Engineer: The target is avian Cystatin A: MVLGNNFSGRPSSEPLHISKKFPATMMTGGLSDPKPATAEVQHLADQVKPQLESRENKTYQTFTAIIYRTQVVAGTNYFIKVQISDEYIHLKIFQALPHENQHPSLTGYQTGKTRDDPLVYF

The starting antibody Fv, numbered sequentially along each chain, is: VH: EVQLVQSGAEVKKPGSSVKVSCKASGGSIRNYIISWVRQAPGQGLEWMGAILPLRDKTNYAQKFQGRVTITADESTSTAYMELSSLRSEDTAVYYCARQYVPESPLDYWGQGTLVTVSS VL: NFMLTQPHSVSESPGKTVTISCTRSSGSIRGKAVQWYQQRPGSAPTTVIYESSNRPSGVPDRFSGSIDSSSNSASLTISGLKTEDEADYYCQSYDSSLEEAIFGGGTKLTVL

The predicted pose of the binder on its target:
């Protein structure tokens, strides 16, 4: 249970129900609800953009974060939907705790996504 | 710099159990995944399981389910792996290693603990 | 779930280039992190490539990693081979459905 900050304490009003529980065997925490990307999330995406471009051997003119989800670990995993054209890429980015002084890590991604494909654990 | 220091070599009889310790110096284990990997003589690396102390969550490879127990003591920064019902094919070097997340490398390895199972 | 298949051994002369393959048996390797470890006899493994193509600090730039989506494989390439590169090499990736770390079978590199 989490006391949400903006929340009026209501996490309870849309418990994912929570019926959409994350896998019981997941080592890391569950994913947050999807949220609109913020400037901070866009910045995080931009920090890993060179890694993605190198792996895909592409240069992306558009790289707009749209929505994201977070997961508590020894730091934070971010799952970010990024628009590159009429297509989308889902990014998985690990950000260590501040004292580790680590560059964000692009730990996985999925290409060929659409606007409507949900951000799910991967 | 973090170091993982494991307990010393052990010789065990078939049917017994072994408990190997892995102490982190220079840092806490609370926020990291501690994985256990073994290597039989002349063989490859085999992942056994892991613990994330922050969430009190363990996961075991299917092969070892029911025989392995992984625990942690945050106050001493020590993880433990216990393997029961030992057989001769359990003779191996057992390593602990640290990860940030499951997709990360195992980037700090203990020195390894040789467990020899013989009658 | 999947397996990672490596050649049992490879050999090459000092100064030359070798490539060690790591083929994923099912599911796409594209967008997955692949780690490479070097292990010398009697020692714990050490990371030489992480997240498919990144080098840890202290690893020479003659070590490189890549992904080939069409063959569903990762590769470790070592150029300018030195006798000190003689070791066992393992690839590793994470199976999110099983929540298990999966190692390749290992490749013995001999530098002749």
């Amino acid at each position: 249970m989490v006391l949400g900050n903006n929340f009026s304490g209501r996490p309870s009003s849309e418990p994912l129900h929570i019926s959409k529980k994350f896998p019981a065997t997941m080592m890391t925490g569950g994913l947050s609800d999807p949220k609109p990307a913020t400037a901070e999330v866009q910045h995080l995406a931009d920090q890993v953009k060179p890694q993605l471009e190198s792996r895909e051997n592409k240069t992306y003119q558009t790289f707009t974060a749209i929505i994201y989800r977070t997961q508590v670990v020894a730091g934070t995993n971010y799952f970010i939907k990024v628009q590159i054209s009429d297509e989308y890429i889902h990014l998985k980015i690990f950000q260590a705790l501040p004292h580790e002084n680590q560059h964000p890590s692009l730990t996985g991604y999925q290409t060929g996504k659409t606007r409507d494909d949900p951000l799910v654990y991967f | 710099e973090v170091q993982l220091v494991q307990s010393g070599a052990e010789v065990k009889k078939p049917g017994s159990s072994v408990k190997v310790s892995c102490k982190a110096s220079g840092g806490s284990i609370r926020n990291y995944i501690i994985s256990w990997v073994r290597q039989a003589p002349g063989q490859g690396l085999e992942w056994m399981g892991a613990i994330l102390p922050l969430r009190d969550k363990t996961n075991y490879a299917q092969k070892f389910q029911g025989r392995v127990t992984i625990t942690a003591d945050e106050s001493t920064s020590t993880a433990y792996m216990e393997l029961s019902s030992l057989r001769s094919e359990d003779t191996a070097v057992y390593y602990c290693a640290r990860q940030y997340v499951p997709e990360s490398p195992l980037d700090y390895w203990g020195q390894g603990t040789l467990v020899t199972v013989s009658s | 779930n999947f397996m990672l298949t490596q050649p049992h051994s490879v050999s090459e002369s000092p100064g030359k280039t070798v490539t060690i393959s790591c083929t994923r048996s099912s599911g796409s390797i594209r967008g997955k992190a692949v780690q490479w470890y070097q292990q010398r006899p009697g020692s714990a493994p050490t990371t030489v490539i992480y997240e498919s193509s990144n080098r840890p600090s202290g690893v020479p730039d003659r070590f490189s990693g890549s992904i080939d989506s069409s063959s569903n494989s990762a590769s470790l390439t070592i150029s300018g081979l030195k006798t000190e590169d003689e070791a066992d090499y393992y690839c590793q990736s994470y199976d999110s459905s099983l929540e298990e770390a999966i190692f390749g079978g290992g490749t013995k590199l001999t530098v002749l």

Analyst: All structures and binding effects here are model predictions, and experiments might show something different.

Engineer: What happens with heavy-chain L52F and R55K plus light-chain E99S?

Analyst: The combination is predicted to be strongly deleterious. In the parent sequence, heavy-chain Leu52 rests on target Met27, heavy-chain Arg55 on Thr28 and Gly29, and light-chain Glu99 hydrogen-bonds to the Met26 backbone. The variant cannot be placed reliably on the target, and no single mutation can take the blame.

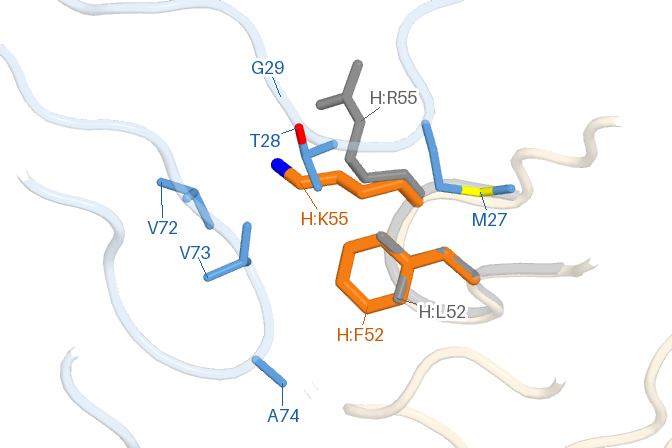
Heavy-chain R55K and L52F are overlaid on the parent pose near target Met27, Thr28 and Gly29, with old side chains gray, new ones orange and target residues blue. Only one of the repeated predictions is pictured each time, with dashes for its possible hydrogen bonds; only those that persist from model to model count as bonds in the text.

Engineer: How about heavy-chain Y32V, in CDR-H1?

Analyst: It is far inferior by the score. Tyr32 lies against target Glu100 and hydrogen-bonds to it. Valine has neither the reach nor the hydroxyl, which may explain why no dependable pose emerges.

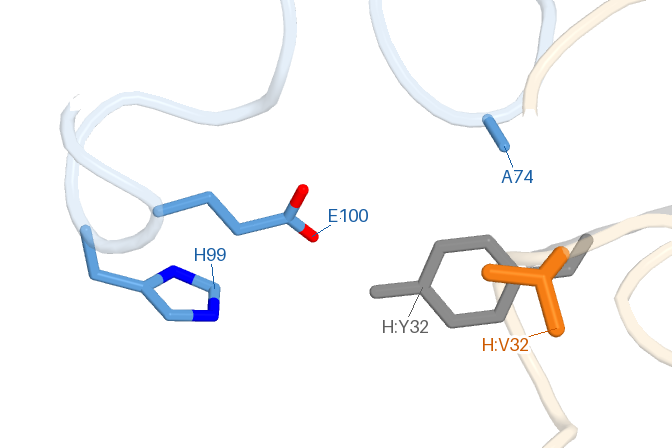
Heavy-chain Y32V is shown with target Ala74, His99 and Glu100.

Engineer: And light-chain R30S, in CDR-L1?

Analyst: That is computed to be highly unfavorable. Arg30 forms a salt bridge with target Glu56 and leans on Thr111, despite the like charge of nearby Lys58. The variant's placement is uncertain, but a short, uncharged serine probably supplies neither contact.

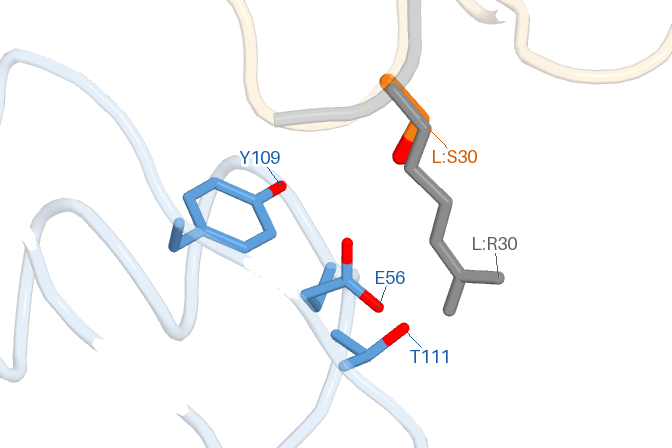
Light-chain R30S is shown with target Glu56, Tyr109 and Thr111.

Engineer: What does light-chain E99L do in CDR-L3?

Analyst: It is predicted to be neutral, so the parent sequence stays. Glu99 touches target Thr25 and Met26 and bonds to the latter's backbone, whereas leucine settles against Phe22. That hydrophobic contact, with a new hydrogen bond from heavy-chain Arg55 to the target's Thr28 backbone, may offset the loss.

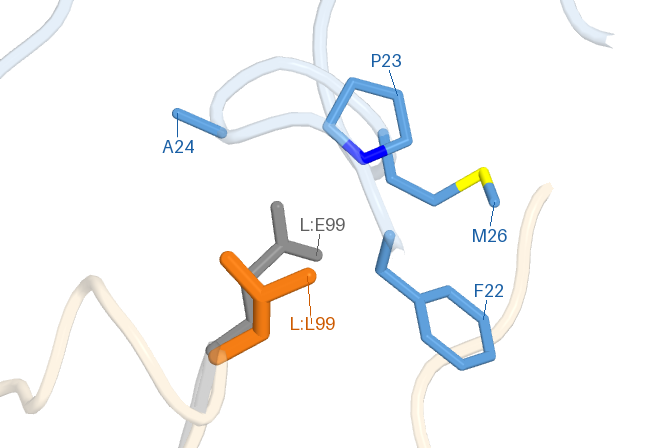
Light-chain E99L appears near target Phe22 and Met26, with the old binder overlaid on the new pose.

Engineer: What about heavy-chain R55P, in CDR-H2?

Analyst: By the score, it is far inferior. Arginine's packing against target Thr28 and Gly29 gives way to an unreliable pose. Proline removes the long side chain and restricts the backbone, and either could matter.

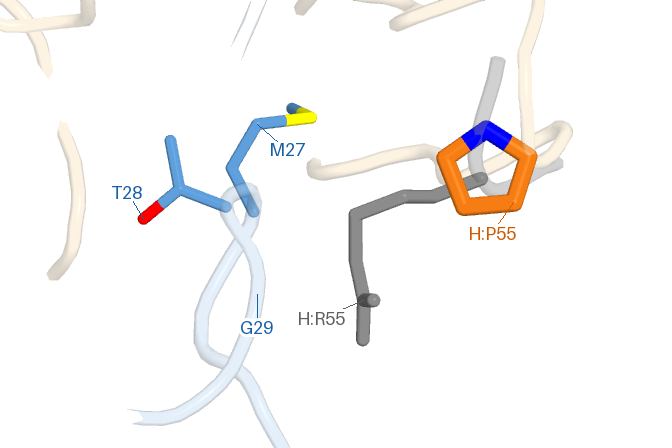
Heavy-chain R55P is overlaid on the parent pose beside target Met27, Thr28 and Gly29.

Engineer: And heavy-chain S104Q, in CDR-H3?

Analyst: This mutation is predicted to be beneficial and joins the parent sequence. Serine has no stable target contact, while glutamine reaches target Phe94 and Thr107 and hydrogen-bonds to Ser105. The longer polar side chain seems to bridge a gap. Heavy-chain Tyr100 also gains a hydrogen bond to target Gln102.

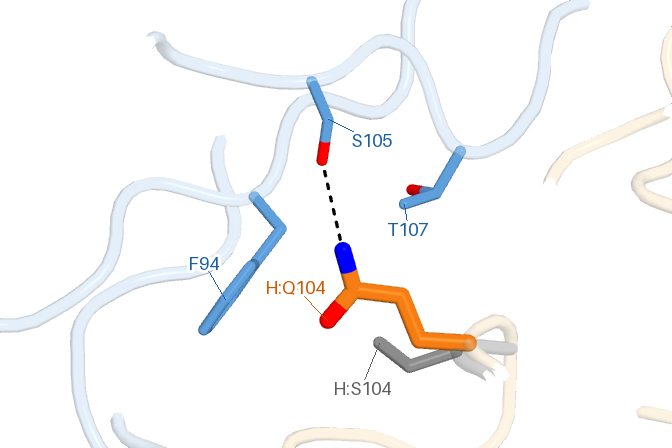
Heavy-chain S104Q is shown with target Phe94, Ser105 and Thr107.

Engineer: How does light-chain N54K fare in CDR-L2?

Analyst: It is computed to be highly favorable and is carried forward. Asparagine makes no lasting contact, but lysine hydrogen-bonds to Gln51 on a target helix, plausibly through its greater reach. The pose also shifts, adding a backbone hydrogen bond between heavy-chain Asn31 and target Ala74, so the gain may be partly indirect.

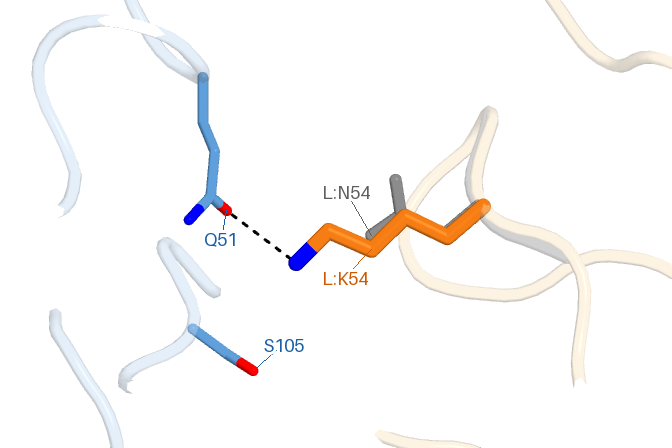
Light-chain N54K appears near target Gln51 and Ser105, with the old binder overlaid on the new pose.

Engineer: What about heavy-chain K57L, in CDR-H2?

Analyst: It is inferior by the score. Both side chains lie against target Met26, while light-chain Glu99 trades contact with target Ala24 for a hydrogen bond to Thr25. These small changes do not explain the decline.

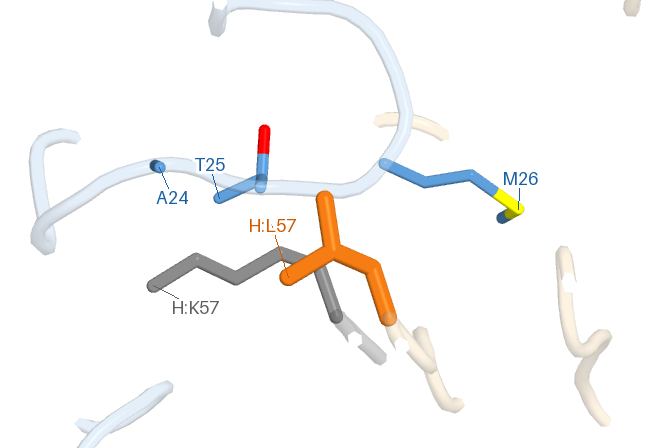
Heavy-chain K57L is shown with target Ala24, Thr25 and Met26.

Engineer: And heavy-chain E103N, in CDR-H3?

Analyst: That is predicted to be strongly deleterious. Glu103 sits against Lys92 and Thr107 on the target's strands, forming a salt bridge with the lysine. Uncharged asparagine cannot preserve that pairing, a likely reason the variant finds no convincing pose.

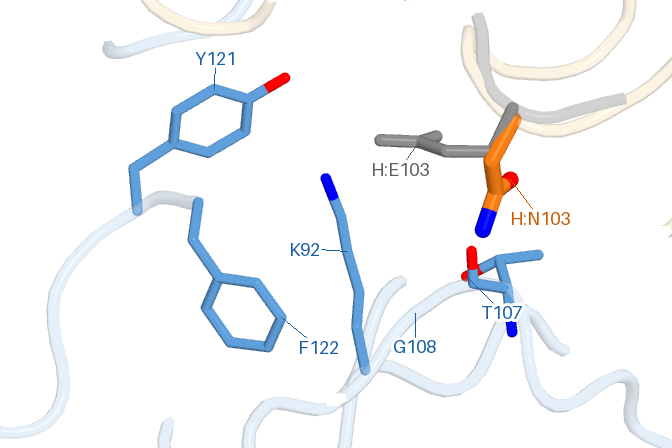
Heavy-chain E103N is overlaid on the parent pose near target Lys92 and Thr107.

Engineer: What comes of light-chain Y94T, in CDR-L3?

Analyst: The variant is about level by the score and is not kept. Tyrosine's hydrogen bond to target Tyr121 disappears, and threonine makes no stable contact. The pose shifts, bringing heavy-chain Ala50 and Leu52 onto target Met27, so the bond may be dispensable or compensated.

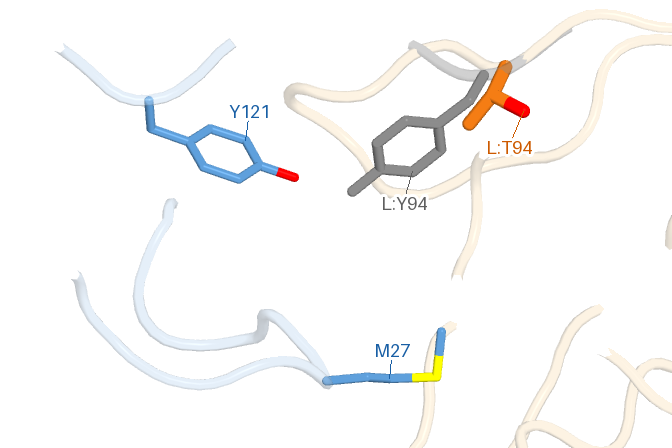
Light-chain Y94T is shown with target Met27 and Tyr121.

Engineer: How about heavy-chain R55A and Q104K with light-chain E99D?

Analyst: Together they are computed to be highly unfavorable. Heavy-chain Ala55 loses arginine's hydrogen bond to the target's Val72 backbone, and heavy-chain Lys104 exchanges packing on Phe94 for a bond to Ser105. Light-chain Asp99 holds only target Met26, where glutamate spans Ala24 through Met27. Thinner packing in a shifted pose may be responsible, but the mutations' effects cannot be separated.

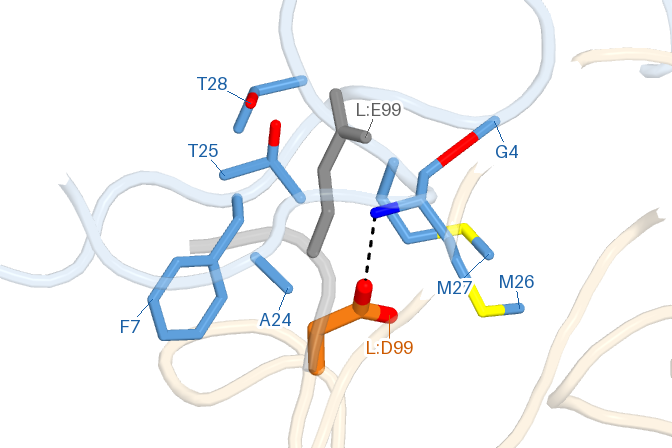
Light-chain E99D is shown with target Ala24, Thr25, Met26 and Met27.

Engineer: And light-chain L98Y, in CDR-L3?

Analyst: It is predicted to be neutral, leaving the parent sequence unchanged. Leucine only grazes target Ala24, and tyrosine rests on Lys21. Neither contact appears to contribute much.

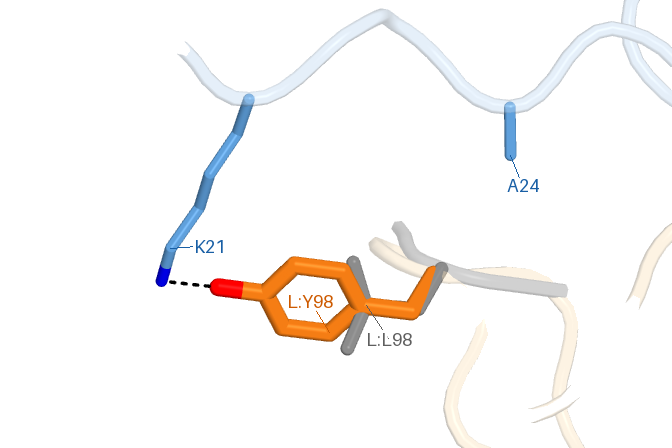
Light-chain L98Y is shown with target Lys21 and Ala24.

Engineer: What does light-chain G31A do in CDR-L1?

Analyst: This variant is far inferior by the score. The backbone hydrogen bond with target Tyr109 survives, but light-chain Arg30 leaves target Thr111, and the light-chain Lys32 backbone loses its bond to target Arg55. Even a methyl group seems to disturb the loop's fit.

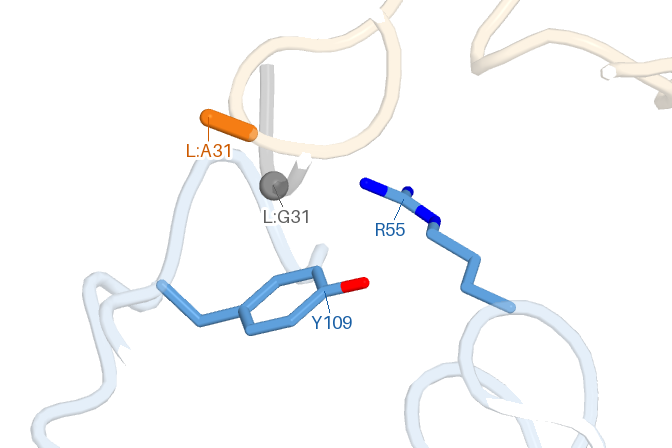
Light-chain G31A is shown with target Arg55 and Tyr109.

Engineer: What about heavy-chain Y100H and V101A with light-chain R30S?

Analyst: The set is predicted to be strongly deleterious. In a shifted pose, histidine retains tyrosine's contacts with target Ala74, Phe94 and Glu100. Alanine keeps target Val73 but loses Phe94, and serine gives up the Glu56 salt bridge. R30S is damaging alone in the starting sequence, so it probably contributes here.

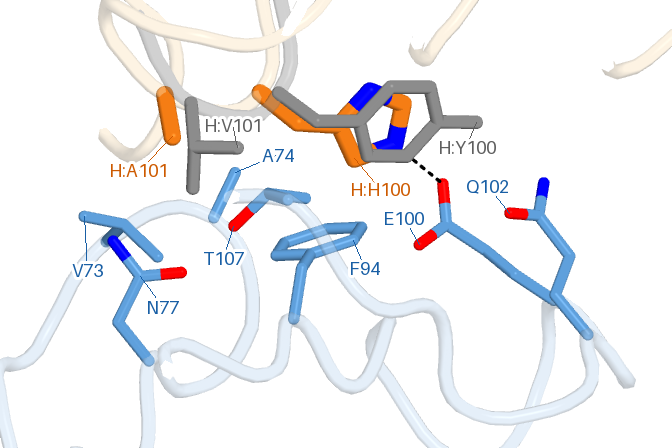
Heavy-chain Y100H and V101A are shown with target Val73, Ala74, Phe94 and Glu100.

Engineer: And heavy-chain V101S, in CDR-H3?

Analyst: It is computed to be highly unfavorable. Valine nestles against target Val73 and Phe94. Serine still touches Phe94 and hydrogen-bonds to Asn77, but loses Val73. A polar bond appears to be a poor substitute for covering this hydrophobic patch.

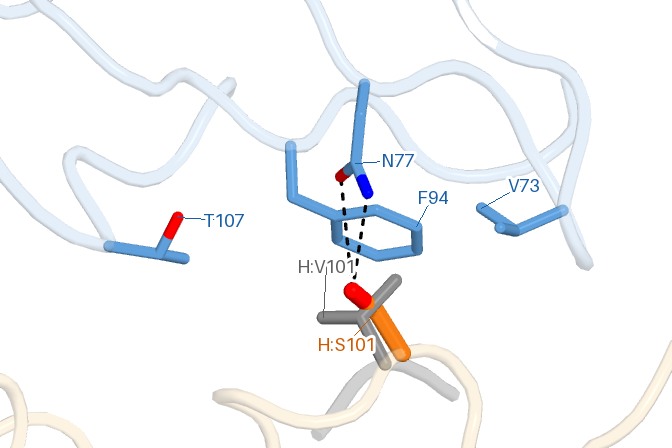
Heavy-chain V101S is shown with target Val73, Asn77 and Phe94.

Engineer: What happens with heavy-chain L54R and Y100R plus light-chain Y94L?

Analyst: This variant is superior by the score and becomes the parent sequence. Heavy-chain Arg54 hydrogen-bonds to the backbone of target Val72, which leucine simply rests against. Heavy-chain Arg100 keeps target Phe94, bonds to the Ala74 backbone and replaces tyrosine's hydrogen bond to Glu100 with a salt bridge. Light-chain Leu94 loses the bond to target Tyr121 and merely brushes it. The charge pairing may help, but the pose shifts and no mutation is isolated.

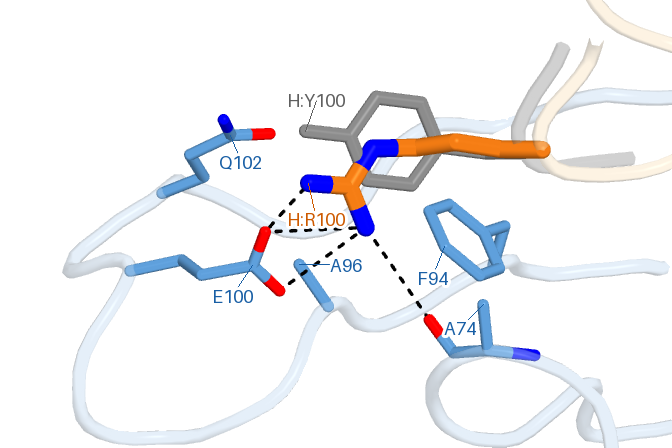
Heavy-chain Y100R is shown with target Ala74, Phe94 and Glu100.

Engineer: How does light-chain G31E fare?

Analyst: It is predicted to be strongly deleterious. Glutamate keeps the backbone bond to target Tyr109 and adds packing there, yet light-chain Arg30 comes away from target Thr111. Alanine displaces that arginine too, suggesting the loop needs glycine's small size or flexibility.

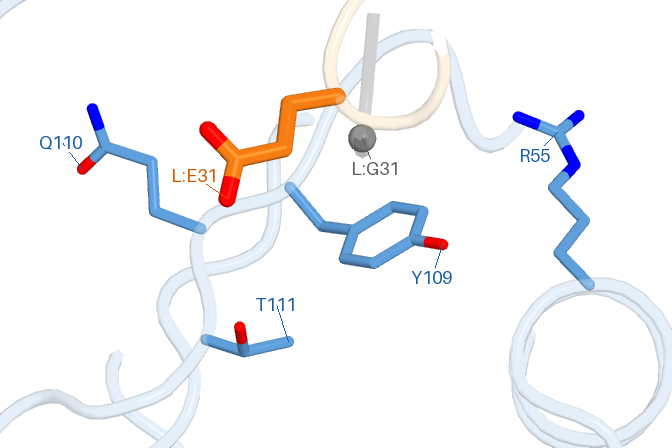
Light-chain G31E is shown with target Arg55, Tyr109 and Thr111.

Engineer: Which sequence is best overall?

Analyst: The one carrying heavy-chain L54R, Y100R and S104Q with light-chain N54K and Y94L. It is far superior to the start by the score, and its interface is predicted with confidence: VH: EVQLVQSGAEVKKPGSSVKVSCKASGGSIRNYIISWVRQAPGQGLEWMGAILPRRDKTNYAQKFQGRVTITADESTSTAYMELSSLRSEDTAVYYCARQRVPEQPLDYWGQGTLVTVSS VL: NFMLTQPHSVSESPGKTVTISCTRSSGSIRGKAVQWYQQRPGSAPTTVIYESSKRPSGVPDRFSGSIDSSSNSASLTISGLKTEDEADYYCQSLDSSLEEAIFGGGTKLTVL

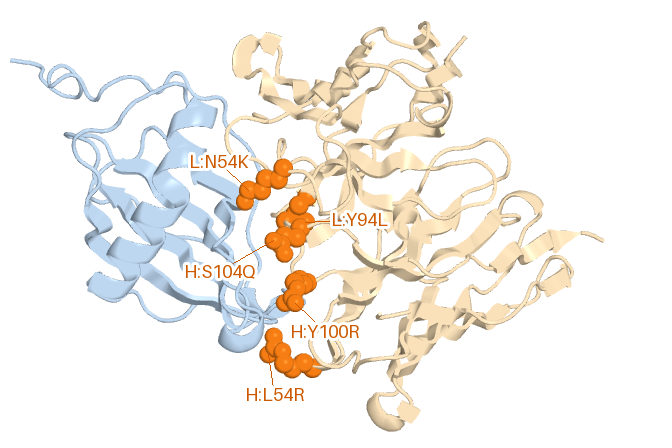
The whole final complex shows the target in pale blue, the binder in pale orange and side chains that differ from the start as orange spheres.

Engineer: So what does this target want from a binder?

Analyst: The predictions favor hydrophobic packing flanked by matched charges. In the heavy chain, that means Val101 covering target Val73 and Phe94, Gln104 also reaching Phe94, and Arg100 and Glu103 pairing with target Glu100 and Lys92, respectively. Heavy-chain Ile33, Ala50 and Leu52 gather around target Met27, while heavy-chain Arg54 and Arg55 hydrogen-bond to the target's backbone.

In the light chain, they favor Arg30 beside target Glu56, Gly31 against the target's Tyr109 backbone, and a long donor, Lys54, reaching target Gln51. Light-chain positions 94, 98 and 99 tolerate some substitution.

They argue against adding a side chain at light-chain 31, removing the charge at light-chain 30 or heavy-chain 103, and placing valine at 32, proline at 55, leucine at 57 or serine at 101 in the heavy chain.